# Side-chain changes in a minibinder against a RES domain-containing protein

The binder covers a patch of a RES domain-containing protein where helices and neighbouring loops present a mixture of hydrophobic, polar and charged side chains. All structures and outcomes here are computed, so even a believable effect on binding remains an unmeasured prediction.

Target sequence: MSPRTLPDARTAWRIGDPDGEFPIWDDGGARRTAGRWHEAGAGVIYASLSYSTAMLEKLVHYSGDLPRNQHFIEVGIPAGTSYEVLSEAHHPGWSDRGGDVARRFGAAWYDERRSAILIVPSVVARMERNVVFNTAHPDFAGVSVGLEAPVWWDERLFRR

Starting binder, 63 residues: GDEEEEEENEEEVEMMIDNVSEELQEYNPDMSDEEIYRIAKRFLALYFKLSGQEELLEVLAKQ

This is the structural model for those sequences.
């Protein structure tokens, strides 16, 4: 069964440290460490369908301090890109601690190369969506990234 | 009505605090529960401001 394809171009956002171990637009982190929607070794990249969601996702992975040296990129996903949407109703427990339901779903999606992107709910920004890119899918070549720009944090939120 | 909407907003904020707290705890296993909740509230305040969710920001401030 052929996957659905986007009728219109979409924008996603990804935040990272340009001087980190991997470039911001890179699947190296996912290849090293499993995440909610992938097993370690998978060639995936995560992004969010809104900038504010990308910010919250980044913050929750830090030790309560502002993440330093963070830049954002805009990710352009062209019309015609194959996609799949996780149906929350068909996958109860996708948000459970431990992540087994979500990880099994994402691993199957990735291994079967069902689509270039998987659109999933954000656990931390409930009404928002994240996007998982399969870098091994042929449609991935059409994805573009914009220029990096620094993330501005309101430092008053983190002063003691 | 307004009372039902406010109750739904309170439940939404509580759920979001719990979800953010679980993610923070996973990446910060040595951090106390009290500190994690304080940080979760700060992160959500920033998020609600950036996303324009002023009603949820007001609910959060009451927590």

The binder meets this patch mainly through its first two helices and the loop between them. Each trial is compared with the parent, the best design up to that point, which is initially the starting binder. Mutated positions always belong to the binder.

## Trial 1. Position 27

Y to M at position 27 is predicted to impair binding severely. In the parent, this helix 1 tyrosine rests against target H61. Methionine has neither a ring nor a hydroxyl, and may be a poor partner for the polar histidine. The variant cannot be placed reliably on the target, so its contacts are unknown, and the parent stays.

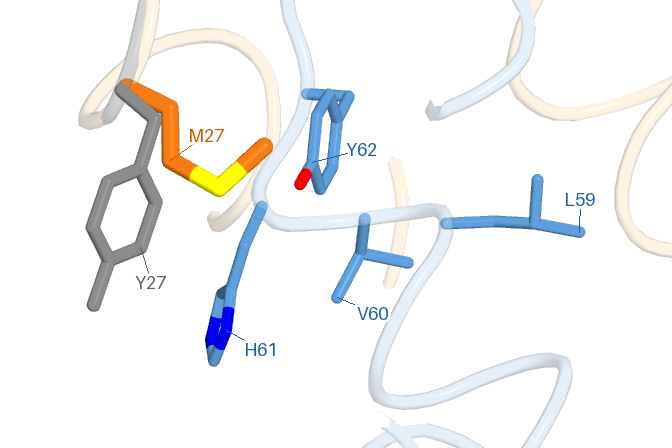
Y to M at position 27, laid onto the parent's pose near target V60, H61 and Y62, with the old side chain gray, the new one orange and target residues blue. Only one of the repeated predictions is pictured each time, with dashes for its possible hydrogen bonds; a bond that most other predictions lack is treated as absent in the text.

## Trial 2. Positions 12 and 43

E to F at position 12, combined with F to R at position 43, comes out far behind in the prediction. Binder E12, in helix 1, only grazes target M127, whereas F43, in helix 2, sits against target L59, V60 and F158. Putting a charge among these hydrophobic residues is a plausible cause, but the variant's placement is uncertain and neither mutation is tested alone. Both are dropped.

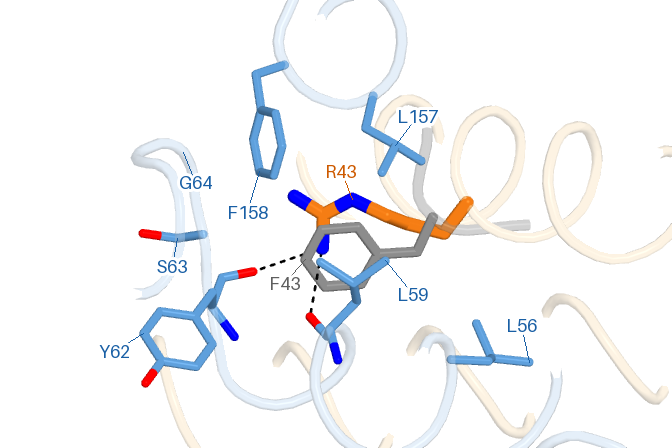
F to R at position 43, with target L59, Y62, L157 and F158 among the surrounding residues.

## Trial 3. Positions 35 and 46

The pairing of E to Q at position 35 with L to N at position 46 underperforms badly in silico. Both lie in helix 2. Binder E35 has no lasting contact with the target, while L46 leans on target W153 and L157. A small polar amide probably suits those neighbours poorly, although this pair cannot assign the blame. No dependable complex emerges, and the parent is kept.

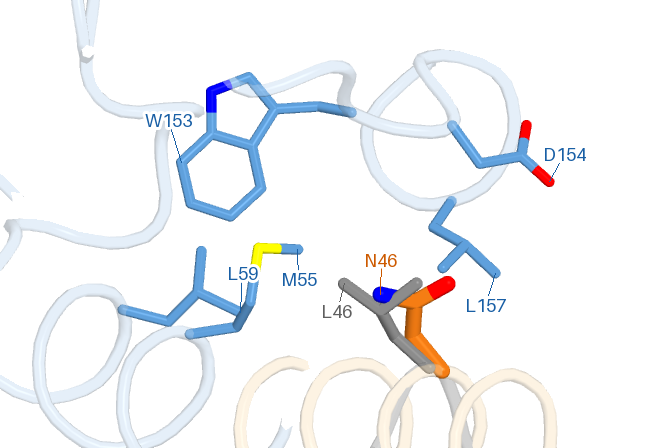
L to N at position 46, laid onto the parent's pose beside target M55, L59, W153 and L157.

## Trial 4. Position 27

With Y to E at position 27, the design falls far behind in the prediction. The ring that lay against target H61 gives way to a flexible, negatively charged side chain, and the binding mode becomes uncertain. Glutamate apparently substitutes for tyrosine no better than methionine does in this parent, so Y27 stays.

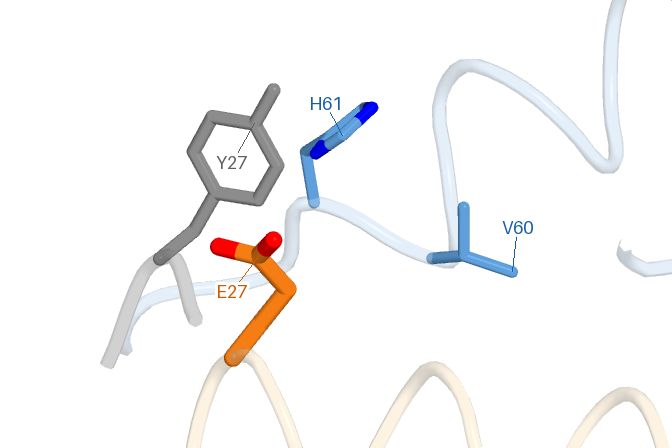
Y to E at position 27, beside target V60 and H61.

## Trial 5. Position 23

E to I at position 23 is predicted to impair binding greatly. Binder E23, in helix 1, forms a salt bridge with target R36 and also touches target V60 and V124. Isoleucine could suit the valines but cannot pair with arginine, which suggests that the charge matters. The variant has no trustworthy placement and is discarded.

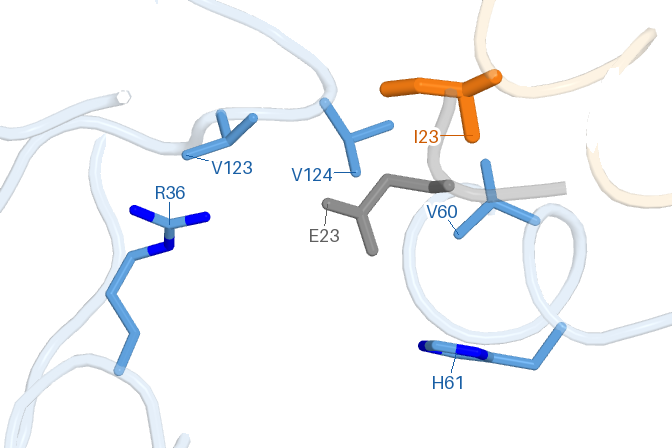
E to I at position 23, near target R36, V60 and V124.

## Trial 6. Positions 23 and 35

E to D at position 23, together with E to A at position 35, underperforms the parent by a wide margin in silico. Aspartate keeps the charge but is one methylene shorter, so it may reach target R36 less easily and offer less surface to the target valines. Binder E35 has no persistent contact to lose, though an effect of alanine cannot be excluded. The complex is poorly defined, and neither mutation is kept.

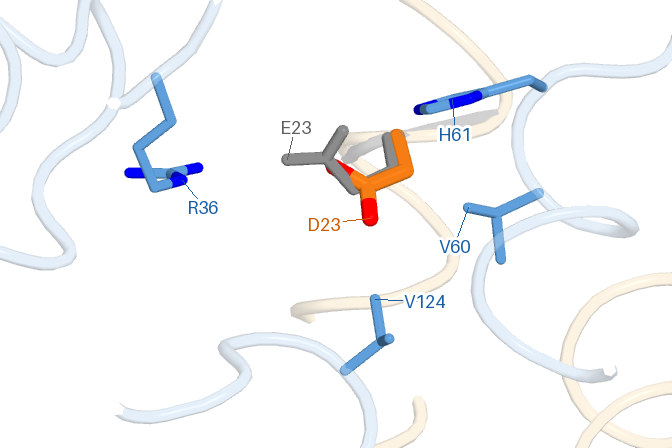
E to D at position 23, laid onto the parent's pose near target R36, V60 and V124.

## Trial 7. Position 50

L to K at position 50 comes out behind in the prediction. Binder L50, late in helix 2, lies against target M55. Lysine replaces a branched hydrocarbon with a charged tip that is costly to shield from water, a likely mismatch for methionine. Its new contacts cannot be established, and leucine remains.

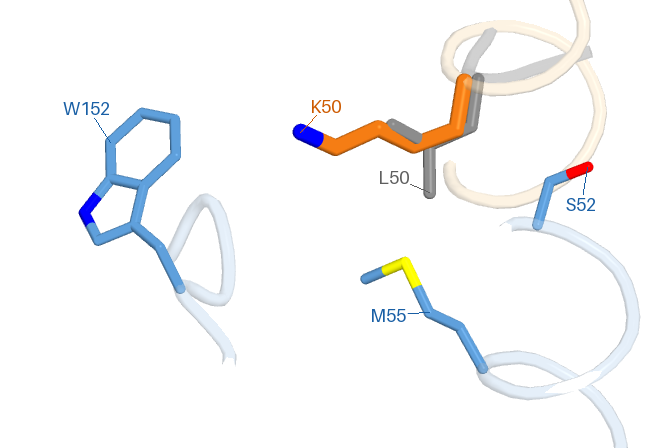
L to K at position 50, near target S52, M55 and W152.

## Trial 8. Positions 42 and 46

Combining R to W at position 42 with L to V at position 46 is predicted to impair binding sharply. Binder R42, in helix 2, only brushes target L157, R159 and R160, while L46 meets target W153 and L157. Valine has less reach than leucine and favors helices less, and tryptophan adds rigid bulk a turn away. Either could contribute, and no reliable structure separates them. The parent stands.

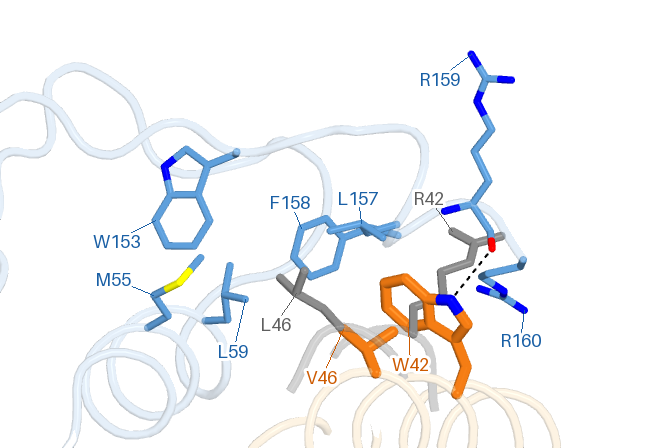
R to W at position 42 and L to V at position 46, near target W153, L157, R159 and R160.

## Trial 9. Position 15

M to Y at position 15 outperforms the parent in silico. Both side chains rest on target R126 from helix 1, but an aromatic ring offers a broad face that can interact favorably with arginine, which may explain the gain. Elsewhere, binder R42 acquires a hydrogen bond to the backbone of target R159. The variant becomes the parent.

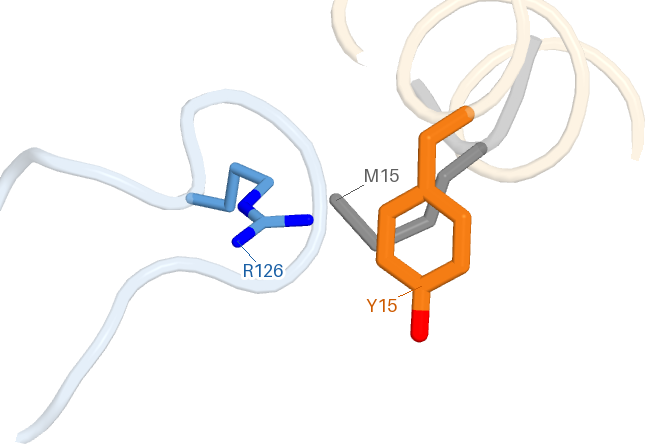
M to Y at position 15, beside target R126.

## Trial 10. Position 28

N to T at position 28 comes out far behind in the prediction. In the loop after helix 1, binder N28 hydrogen bonds to the backbone of target Y62 and touches target S63. Threonine is polar too, but its shorter, branched side chain may miss that backbone or alter the loop's shape. The variant's position on the target is unresolved, and N28 is retained.

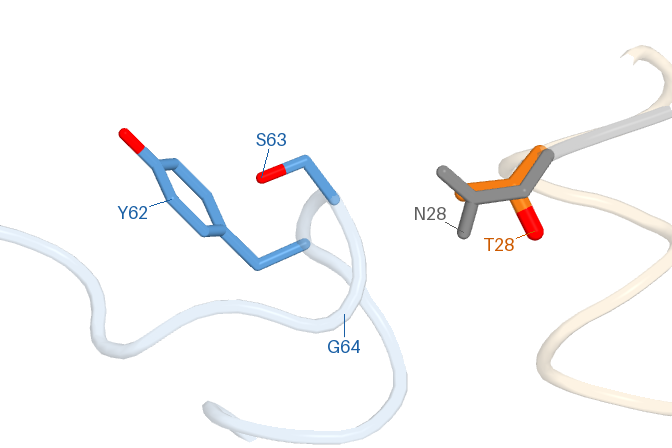
N to T at position 28, laid onto the parent's pose beside target Y62, S63 and G64.

## Trial 11. Position 12

E to L at position 12 is predicted to improve binding greatly. In the current parent, binder E12 lies against target R126 and forms a salt bridge with it, whereas leucine only skims target R126 and M127. These local contacts do not explain the gain.

The wider interface shifts, however. Binder M16 now meets target A125 and M127, and binder L24 reaches target Y62. Binder E23, I39 and F43 lose touch with target V124, G64 and V60, respectively. Leucine may let helix 1 settle more favorably, and exposed salt bridges often contribute little. L12 is carried forward with Y15.

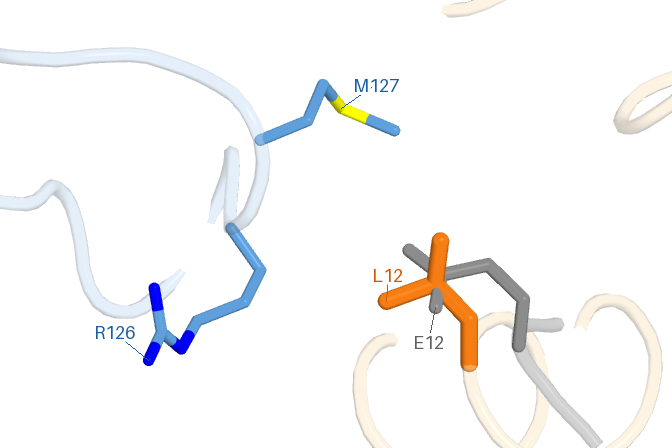
E to L at position 12, near target R126 and M127.

## Trial 12. Positions 46 and 53

L to F at position 46, accompanied by Q to S at position 53, comes out ahead in the prediction. Binder L46 touches target L157, while the larger phenylalanine also reaches target M55 and L59. At position 53, in a loop, both residues make only marginal contact with target M127. Binder Y47 gains a hydrogen bond to target E128, and binder F43 leaves target F158. Fuller hydrophobic contact at position 46 is the likelier explanation, though the two mutations are not separated. Both enter the parent.

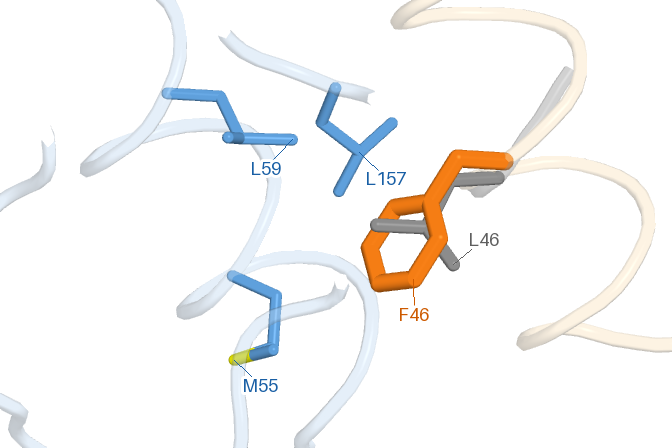
L to F at position 46, beside target M55, L59 and L157.

## Trial 13. Position 47

Y to F at position 47 leaves predicted binding essentially unchanged. This helix 2 ring keeps its contacts with target S52, L56, A125 and M127, but without the hydroxyl it cannot hydrogen bond to target E128. The parent's hydrogen bond between binder Y27 and target H61 also disappears. The ring therefore seems more important than its hydroxyl. With no gain, the parent keeps Y47.

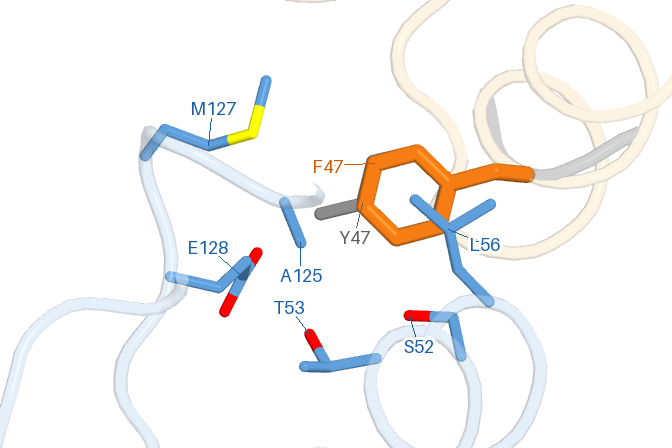
Y to F at position 47, among target S52, L56, A125, M127 and E128.

## Trial 14. Position 49

K to F at position 49 underperforms in silico. Neither side chain at this helix 2 position engages the target consistently, so the added hydrophobic surface finds no partner there. Binder E35 loses its contact with target R160, and binder Y47 its hydrogen bond to target E128. The effect appears indirect, and K49 stays.

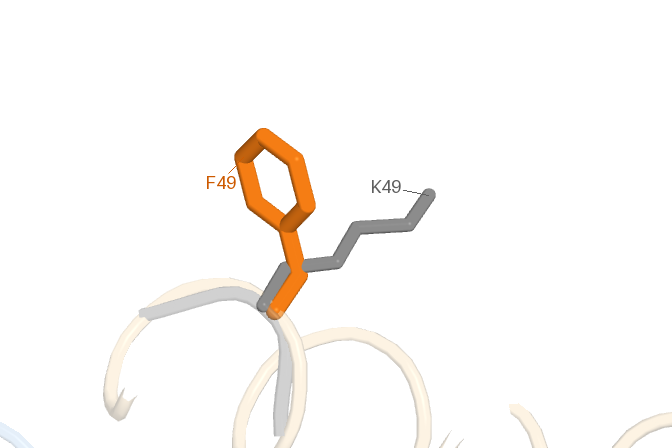
K to F at position 49, with no target residue close enough to be drawn.

## Trial 15. Position 27

With Y to N at position 27, the design comes out about level in the prediction. Tyrosine touches target H61 and hydrogen bonds to it. Asparagine keeps the contact but bonds to the backbone of target V60 instead, so a ring is not essential here. An uncharged hydrogen-bond donor may be what methionine and glutamate lacked, although they were tried in an earlier parent. Y27 is retained.

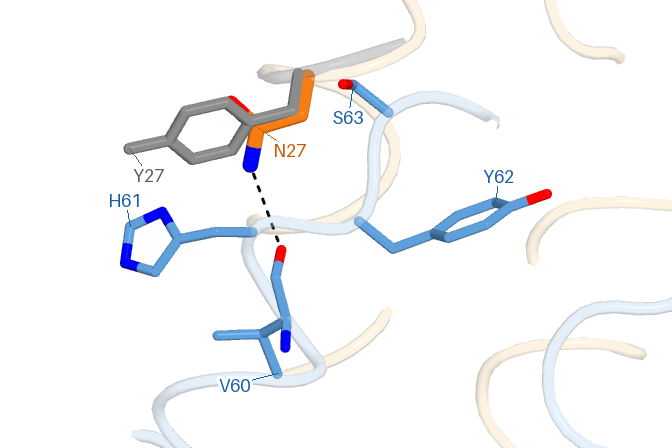
Y to N at position 27, near target V60, H61 and Y62.

## Trial 16. Position 48

F to Y at position 48 is predicted to impair binding. Binder F48, in helix 2, has faint contact with target M127, and tyrosine has no consistent target contact. Binder Y15 gains a hydrogen bond to target R126 and binder E23 regains target V124. However, binder L12 and M16 lose contact with target R126, and binder N19 no longer rests against target V123. The added hydroxyl may disturb the seating of helix 1, and the mutation is rejected.

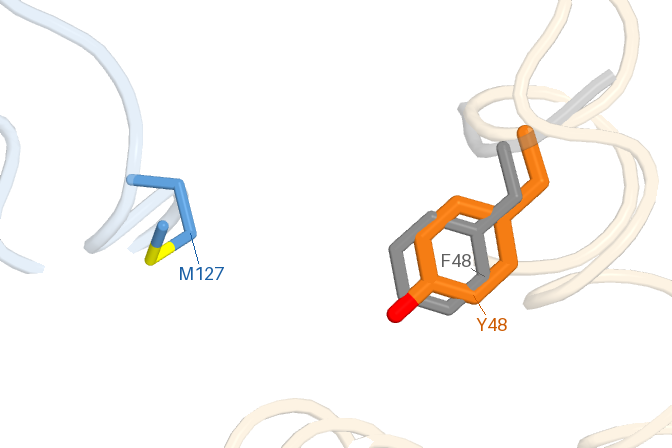
F to Y at position 48, near target M127.

## Trial 17. Position 46

F to N at position 46 comes out far behind in the prediction. The parent's ring spans target M55, L59 and L157, which a small polar side chain is unlikely to cover, and the variant has no well-defined complex. Because asparagine is the only change here, it strengthens the suspicion raised in trial 3. F46 stays.

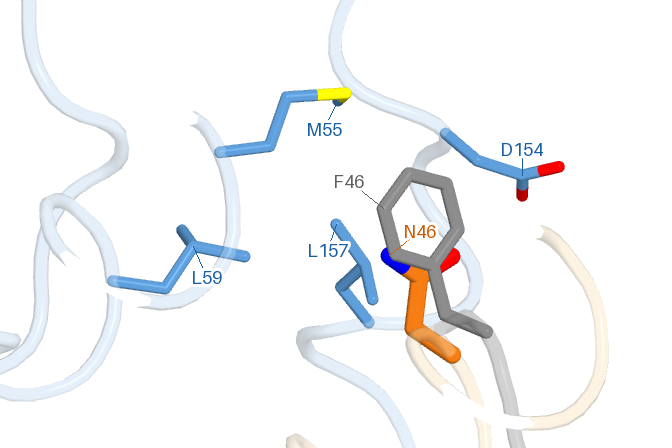
F to N at position 46, near target M55, L59 and L157.

## The resulting design

The best design is the one from trial 12, carrying L12, Y15, F46 and S53. It far outperforms the starting binder in silico, and its interface is modelled with confidence.

Final sequence: GDEEEEEENEELVEYMIDNVSEELQEYNPDMSDEEIYRIAKRFLAFYFKLSGSEELLEVLAKQ

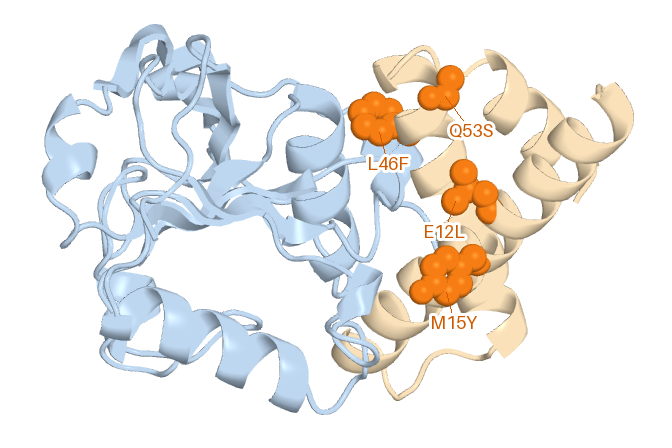
The whole final complex, with the target pale blue, the binder pale orange and the side chains that differ from the start as orange spheres.

## What this target wants from a binder

The predictions favor large hydrophobic side chains along binder helix 2. F43 and F46 cover the target surface around L59 and L157, and L50 meets target S52 and M55. Position 47 suits an aromatic ring against target L56, A125 and M127, with the hydroxyl optional.

On helix 1, they favor leucine at position 12 and tyrosine at position 15 beside target R126. Binder M16, V20 and L24 supply further hydrophobic contact, and N19 bonds to the backbone of target V123, although these residues are never varied. The preferred polar partners are glutamate at position 23 for target R36, tyrosine or asparagine at position 27 beside target H61, and asparagine at position 28 for the backbone of target Y62.

The predictions argue against a small polar residue at binder position 46 and against lysine at position 50. Paired mutations also cast doubt on arginine at position 43, valine at position 46 and aspartate at position 23. Even away from the main contacts, they disfavor tyrosine at position 48 and phenylalanine at position 49, so added bulk appears most useful where a target surface is there to receive it.